# Antibody Fv variants against bacterial ribonuclease P protein component

Target, the protein component of bacterial ribonuclease P: MLAQQNRLRKASEFALATKGKRVAGENFLLYVATPQHGERSGAPVKVGLIVGKNVGNSVVRHRVSRQIRHAIAPHLEKFSDGTFLLFRAHPGAAKSAEGNLSGEISALVEKYFSVAR

Starting Fv, numbered sequentially along each chain: VH: QVQLVQSGAEVKKPGASVKVSCKASGYTYILYLMNWVRQAPRQGLEWMGMIIPLIGDTRYAQKFKDRVTMTRDTSTSTVYMELSSLRSEDTAVYYCAREDIESSEPGLTYWGQGTLVTVSS VL: DIVMTQTPLSLSVTPGQPASISCRSSESLGSSGKYEPLYWYLHKPGQPPQLLIYLSKIRASGVPDRFSGSGSGTDFTLKISRVEAEDVGVYYCMQDHNGPLTFGGGTKVEIK

A model of the two together, with the target as the first chain:
Amino acid sequence: MLAQQNRLRKASEFALATKGKRVAGENFLLYVATPQHGERSGAPVKVGLIVGKNVGNSVVRHRVSRQIRHAIAPHLEKFSDGTFLLFRAHPGAAKSAEGNLSGEISALVEKYFSVAR
Amino acid sequence: QVQLVQSGAEVKKPGASVKVSCKASGYTYILYLMNWVRQAPRQGLEWMGMIIPLIGDTRYAQKFKDRVTMTRDTSTSTVYMELSSLRSEDTAVYYCAREDIESSEPGLTYWGQGTLVTVSS
Amino acid sequence: DIVMTQTPLSLSVTPGQPASISCRSSESLGSSGKYEPLYWYLHKPGQPPQLLIYLSKIRASGVPDRFSGSGSGTDFTLKISRVEAEDVGVYYCMQDHNGPLTFGGGTKVEIK
Repeated sequence: MLAQQNRLRKASEFALATKGKRVAGENFLLYVATPQHGERSGAPVKVGLIVGKNVGNSVVRHRVSRQIRHAIAPHLEKFSDGTFLLFRAHPGAAKSAEGNLSGEISALVEKYFSVAR
Repeated sequence: QVQLVQSGAEVKKPGASVKVSCKASGYTYILYLMNWVRQAPRQGLEWMGMIIPLIGDTRYAQKFKDRVTMTRDTSTSTVYMELSSLRSEDTAVYYCAREDIESSEPGLTYWGQGTLVTVSS
Repeated sequence: DIVMTQTPLSLSVTPGQPASISCRSSESLGSSGKYEPLYWYLHKPGQPPQLLIYLSKIRASGVPDRFSGSGSGTDFTLKISRVEAEDVGVYYCMQDHNGPLTFGGGTKVEIK
């Protein structure tokens, strides 16, 4: 379960997240925006989701969103203070929600750290 | 559908500045990235930087960071790119290119028609 | 900055024949993945650039199925199964993995 303090809420926070490094997975695109030079020191890591209508109806989109939030929660401590994460879902995310979405999210996080240098 | 219309061609002397505008019309999302890409004669595409109009934040390519300024006017849905201390090698066609973050296709999906800037004495 | 290197610099193709364009990045855009933050654009004479392929493999809306993208890591390919007259122009790869976007040098495609 992703706590409220760990959720992107403002449009400005979503905008800042889009400046981050992009890592592509099968069903999701992940943005990781790390603050520079101690900016937002002590601030929580925040996660935002973009799950568009091409993923499915509102029931499907809510299910996908809920599953992403559960899957990412245990990974937050891997990121530095004040990092913004943004997940942008591809249409295939609906089928992923019927299978191993948690494993896909974990693999995407691992991919980010493997290419971060 | 988004259309991007840029300001007209300009002729400048070395050492001057140029400010190119890019106005969006049609259906638009509020969260998008506006990039500027140029092409000098017989050369390829070169990214200059981007602005996030919602918040005014920018990122500039290292080559241009000391000479380029990107701004926006949210009331008119217009972004601007200003390049200072112009040289002859800045002669190019300048494009605005937009990525809608809330849409289904990443990448630079909408492009302005281009603005020719000629720098000559 | 990630340097993108395209080969060949130009291609002269008989109509109806295949074409293949290579793009290589100076850094991996992803390890062993099927989809990478790699894009292909076509710049036709007299028009602004047009997105053809996004995330290394996915055709943009309205792009004919004779265009396909492949590759991962550092090596990427755009294929045109049968070149048509409307395909003439300069093709560019682009990456958006790192903050600075970078383009390849371009590959000019002409009809013989």

All structures and effects described here were predicted computationally and were not verified by measurement.

## Design 1: heavy p.Ile55Met

Methionine replaced heavy Ile55 in CDR-H2, which rested on the helical target residues Ser12, Ala15 and Leu16. The predicted verdict was strongly detrimental, and the starting Fv remained the incumbent. No reliable binding mode emerged, perhaps because a flexible chain fitted the helix less well than compact, branched isoleucine.

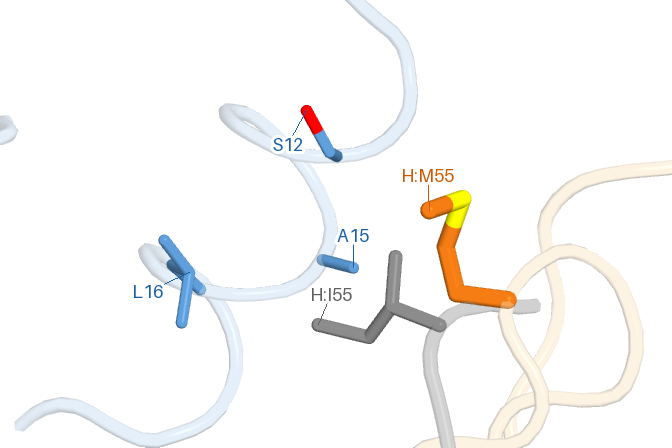
Heavy p.Ile55Met, with the old side chain gray, the new one orange, and target Ser12, Ala15 and Leu16 blue. These views use one predicted model apiece and draw its polar contacts as dashes; the discussion ignores those that don't recur across predictions.

## Design 2: heavy p.Leu54Ile and p.Glu99Leu

Heavy Leu54, which touched target Ala11, became isoleucine, and heavy Glu99, salt-bridged to target Arg22 and Arg88, became leucine. In silico, the pair lowered affinity sharply. The Fv could not be placed with confidence. Removing a negative charge beside these arginines was a plausible cause, although neither swap was isolated.

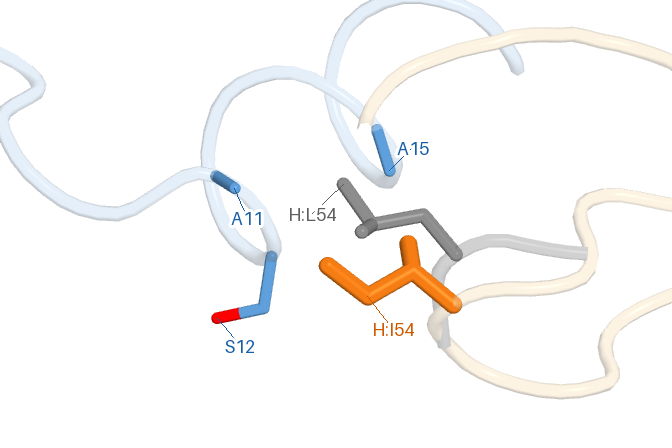
Heavy p.Leu54Ile beside target Ala11, Ser12 and Ala15.

## Design 3: heavy p.Ile101Trp and light p.Leu55Ser

Tryptophan replaced heavy Ile101, which contacted target Thr18 and hydrogen-bonded through its backbone to target Arg88. Serine replaced light Leu55, which lay against target His90. As modeled, the combination appeared to impair binding severely. The complex was poorly defined; crowding by the indole or loss of leucine's nonpolar surface could have contributed.

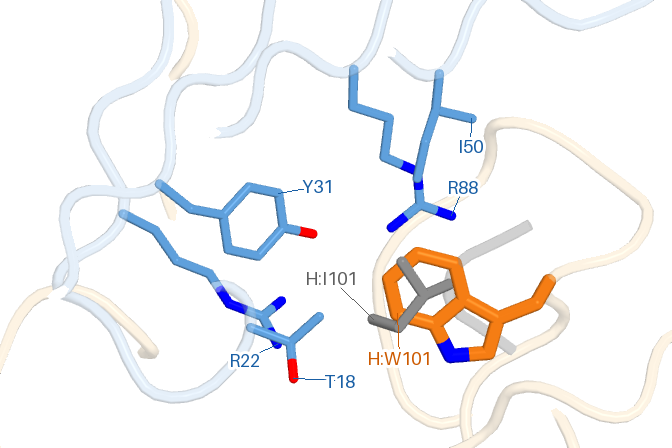
Heavy p.Ile101Trp, overlaid on the incumbent's pose, with target Thr18, Arg22, Tyr31, Ile50 and Arg88.

## Design 4: heavy p.Ile52Val and p.Asp100Glu

Heavy Ile52, against target Ala15 and Lys19, was shortened to valine. Heavy Asp100, whose backbone bonded to target Arg88, was lengthened to glutamate. The computed verdict was highly unfavorable. No dependable pose remained although both swaps conserved chemistry, suggesting that size mattered at one or both sites.

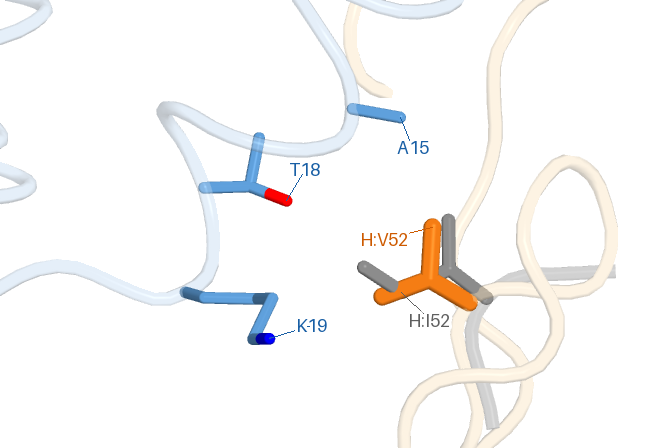
Heavy p.Ile52Val with target Ala15, Thr18 and Lys19.

## Design 5: heavy p.Ile55His

Histidine took the place of heavy Ile55 over target Ser12, Ala15 and Leu16. Affinity was predicted to fall steeply. As with methionine, the Fv's placement became uncertain, so this patch probably preferred isoleucine's branched aliphatic shape.

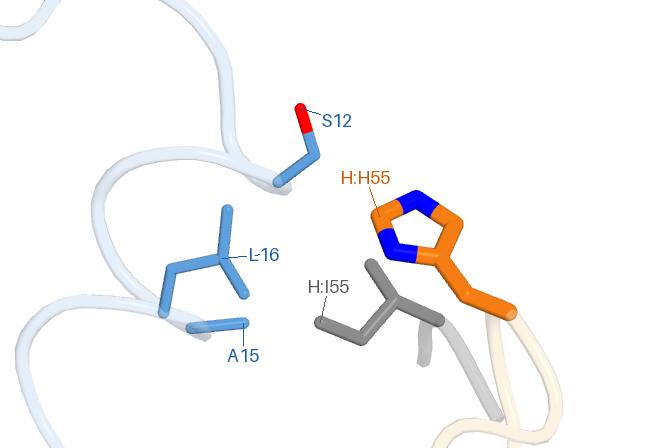
Heavy p.Ile55His, overlaid on the incumbent's pose, with target Ser12, Ala15 and Leu16.

## Design 6: heavy p.Asp100Tyr

Heavy Asp100 in CDR-H3, which engaged target Arg88 through its backbone, became tyrosine. The modeled swap appeared to weaken binding greatly. The hydrogen bond survived, so the contacts did not explain the loss. Short, acidic aspartate may have supported the loop's conformation.

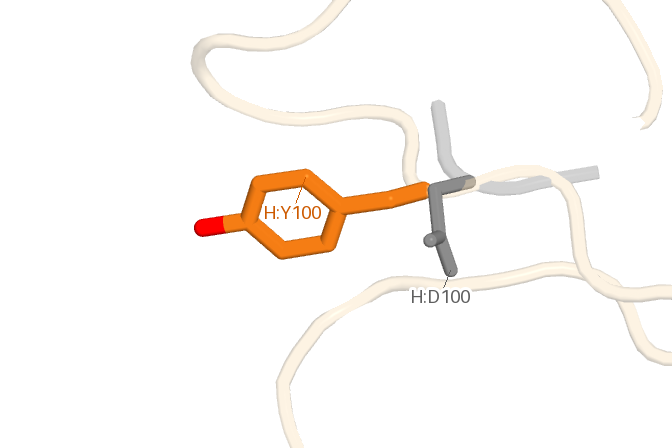
Heavy p.Asp100Tyr, with no target residue near enough to draw.

## Design 7: heavy p.Glu99Asp

Heavy Glu99, which paired with target Arg22 and Arg88, was shortened to aspartate. The predicted verdict was beneficial, and this design became the incumbent.

Heavy Asp99 kept only the salt bridge to target Arg88. Heavy Ile52 left target Ala15, while heavy Arg59 and the light His97 side chain lost hydrogen bonds to the backbones of target Lys19 and Arg22, respectively. These losses did not account for the gain, but the shorter acid may have suited target Arg88 better.

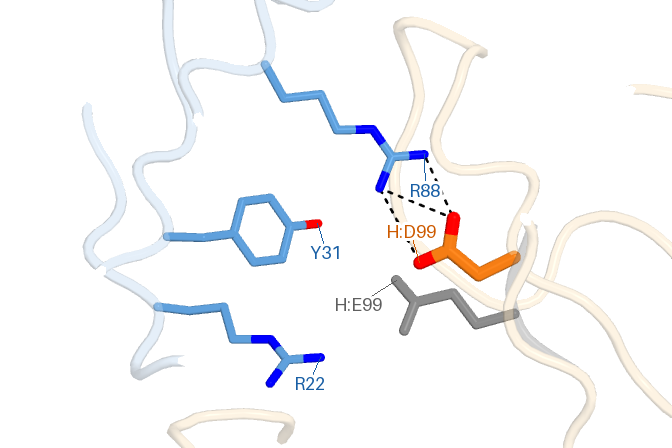
Heavy p.Glu99Asp with target Arg22, Tyr31 and Arg88.

## Design 8: heavy p.Ile52Tyr and p.Ser103Glu

On the new incumbent, tyrosine replaced heavy Ile52, which touched target Lys19, and glutamate replaced heavy Ser103, whose backbone bonded to target Arg88. In silico, affinity dropped markedly. No convincing complex formed. The ring may have crowded the target helix, but the glutamate could also have been responsible.

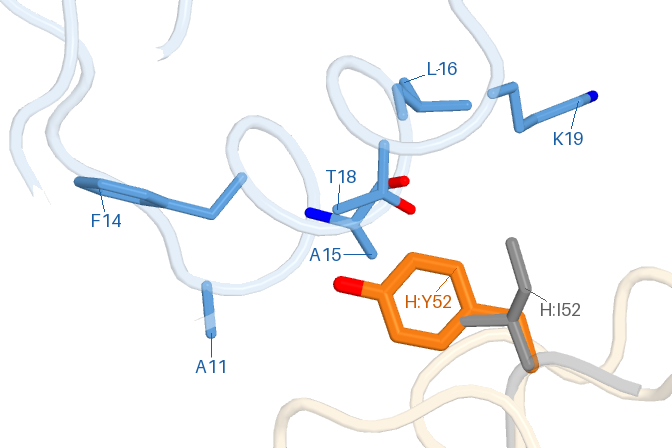
Heavy p.Ile52Tyr, overlaid on the incumbent's pose, with target residues including Ala15, Thr18 and Lys19.

## Design 9: heavy p.Glu102Tyr

Heavy Glu102, which only grazed target Ile50 and Gly52, became tyrosine. Modeled binding appeared essentially unaffected, and the swap was not kept. Heavy Tyr102 and Ile101 both gained packing against target Ile50, and a backbone bond to target Arg88 passed from heavy Ser103 to Ser104. The position seemed tolerant, with extra packing bringing no net benefit.

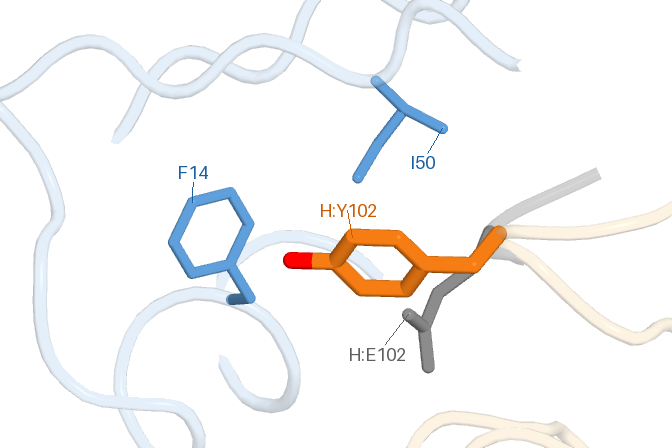
Heavy p.Glu102Tyr near target Phe14 and Ile50.

## Design 10: heavy p.Leu31Phe and light p.Asp96Thr

Heavy Leu31, seated on target Phe14 and Ala15, became phenylalanine, and light Asp96, salt-bridged to target Arg22, became threonine. The variant was predicted to be severely detrimental. Its orientation on the target was unresolved, possibly reflecting added bulk against the helix, the lost charge pair, or both.

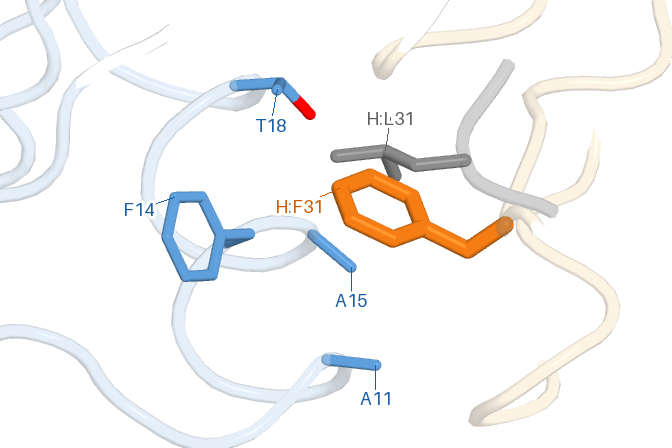
Heavy p.Leu31Phe with target Ala11, Phe14, Ala15 and Thr18.

## Design 11: light p.Tyr35Val and p.Leu55Asn

Valine replaced light Tyr35, which covered target Ala24, Gly25 and Glu26 and bonded through its backbone to target Lys111. Asparagine replaced light Leu55 beside target His90. Computed affinity was far lower. No trustworthy pose was found. Valine probably could not span the same surface, and asparagine was more polar than leucine, but their effects were inseparable.

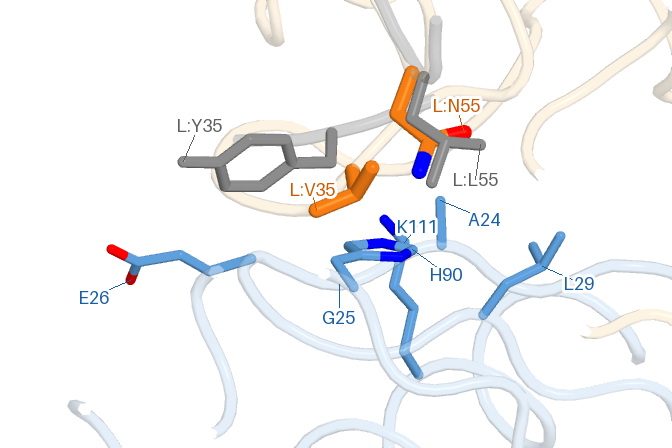
Light p.Tyr35Val and p.Leu55Asn, overlaid on the incumbent's pose, with target Ala24, Gly25, Glu26, Leu29, His90 and Lys111.

## Design 12: light p.Leu29Phe

Light Leu29 in CDR-L1, which had no persistent target contact, became phenylalanine. In the model, the swap appeared to enhance binding, and it joined heavy Asp99 in the incumbent. The ring merely brushed target Val115, so the benefit may have come indirectly from support of the loop.

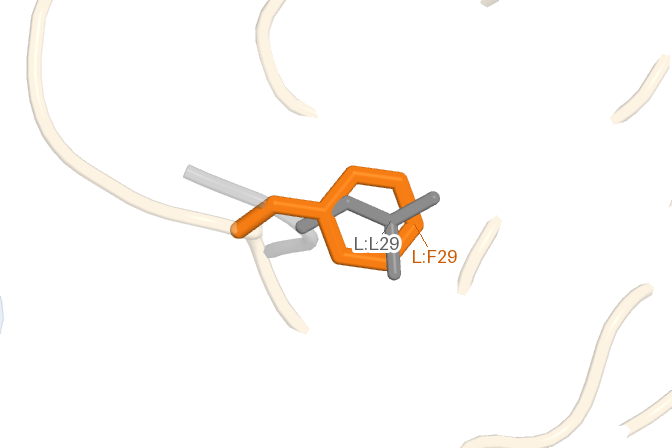
Light p.Leu29Phe, with no target residue within drawing range.

## Design 13: light p.Lys57Arg

Arginine replaced light Lys57, a CDR-L2 residue without a consistent target partner. The computed verdict was inconsequential, and the incumbent stood. Arginine likewise found no partner, although light Leu55 lost a contact with target Leu29. Exchanging basic residues outside the contact surface presumably changed little.

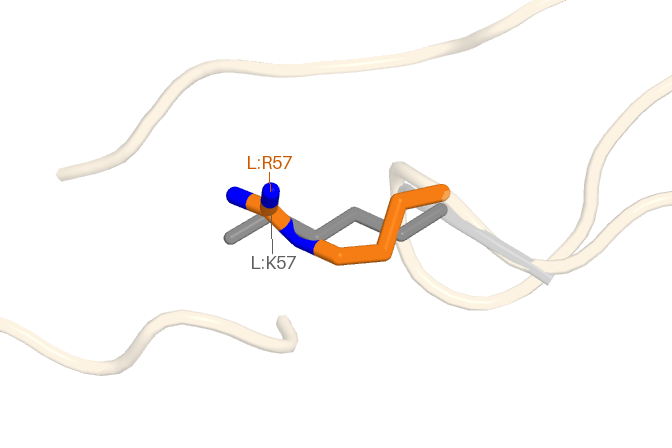
Light p.Lys57Arg, with no target residue close enough to show.

## Design 14: heavy p.Ile52Met

Heavy Ile52, which leaned on target Lys19, became methionine. In silico, this reduced affinity sharply. Methionine retained that contact, but light Ser31 lost a hydrogen bond to target Ser114 and light Leu55 left target Leu29. The latter loss had seemed harmless in design 13. Isoleucine's particular shape may have helped seat the whole Fv, consistent with the valine and tyrosine designs.

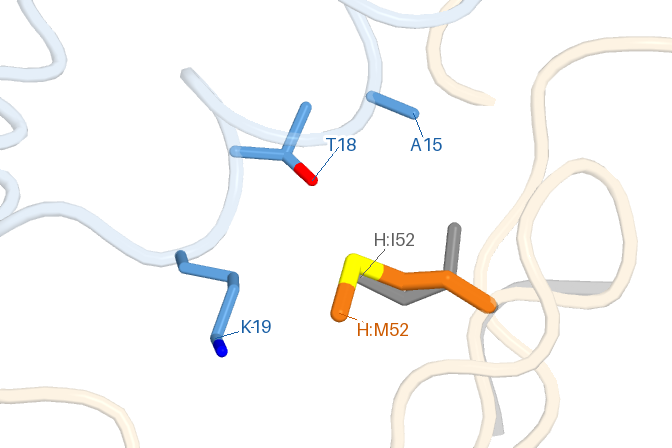
Heavy p.Ile52Met with target Ala15, Thr18 and Lys19.

## Design 15: light p.Lys34Gly and p.Pro100Leu

Light Lys34 in CDR-L1 became glycine, and light Pro100 in CDR-L3 became leucine; neither had touched the target steadily. Modeled binding appeared to improve, and both swaps entered the incumbent.

Neither new residue made lasting contact. Heavy Arg59 regained its bond to the target Lys19 backbone but approached the like-charged target Arg22, and light Asn98 left target Lys21. Altered loop flexibility or reduced positive charge near a basic surface might have helped, though neither swap could be credited alone.

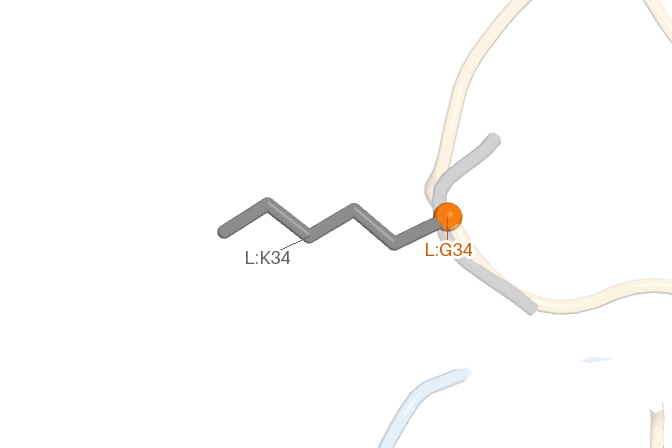
Light p.Lys34Gly, with no target residue near enough to appear.

## Design 16: light p.Ser32Gly and p.Leu55Gly

Glycine replaced both light Ser32, whose backbone bonded to target Lys111, and light Leu55, which contacted target His90. The predicted verdict was strongly detrimental, leaving the incumbent in place. The binding geometry became unreliable, perhaps through looser loops or lost packing on the histidine.

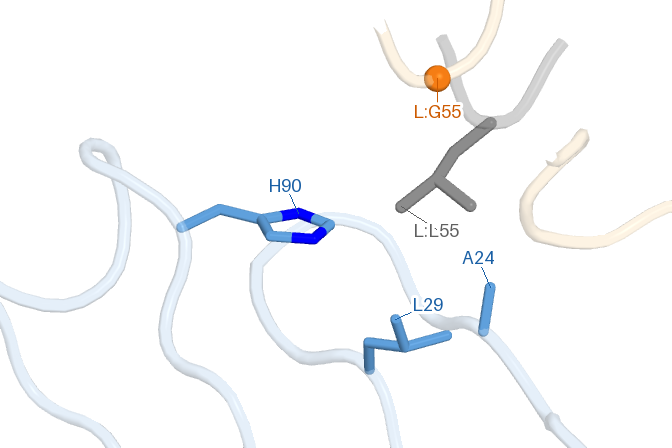
Light p.Leu55Gly with target Ala24, Leu29 and His90.

## Heavy p.Glu99Asp with light p.Leu29Phe, p.Lys34Gly and p.Pro100Leu

Design 15 was the best overall, with a confidently modeled interface and predicted binding far better than that of the starting Fv.

Its sequence was: VH: QVQLVQSGAEVKKPGASVKVSCKASGYTYILYLMNWVRQAPRQGLEWMGMIIPLIGDTRYAQKFKDRVTMTRDTSTSTVYMELSSLRSEDTAVYYCARDDIESSEPGLTYWGQGTLVTVSS VL: DIVMTQTPLSLSVTPGQPASISCRSSESFGSSGGYEPLYWYLHKPGQPPQLLIYLSKIRASGVPDRFSGSGSGTDFTLKISRVEAEDVGVYYCMQDHNGLLTFGGGTKVEIK

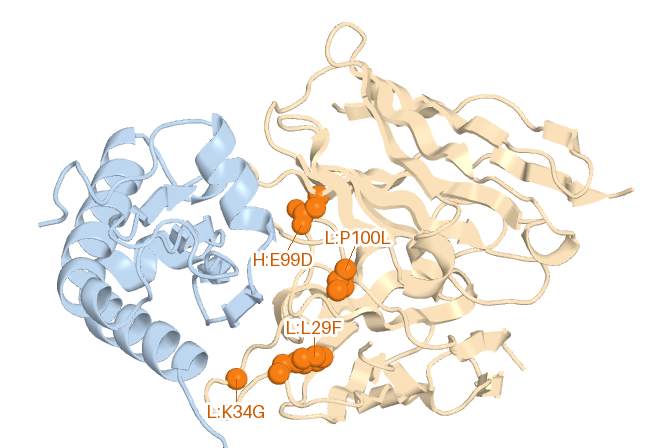
The final complex, with the target pale blue, the Fv pale orange and side chains differing from the start as orange spheres.

The predictions favored aliphatic side chains at heavy Leu31, Ile52, Leu54 and Ile55 along the target helix from Ala11 to Lys19, with the clearest evidence for the isoleucines. Acids met the target's basic residues: heavy Asp57 at Lys19, heavy Asp99 at Arg88, light Asp96 at Arg22 and light Glu36 at Lys111. The CDR-H3 backbone also held target Arg88, and aspartate was preferred at heavy positions 99 and 100. Light Tyr35 lay across target Ala24 to Glu26, and light Leu55 against target His90. At the periphery, the predictions favored light Phe29 and the light Gly34 and Leu100 pair.

They argued against reshaping heavy Ile52 or Ile55 and against replacing heavy Asp100. On evidence from paired swaps only, they also disfavored neutralizing the acids at heavy 99 or light 96, enlarging heavy Leu31 or Ile101, shrinking light Tyr35, and making light Leu55 small or polar.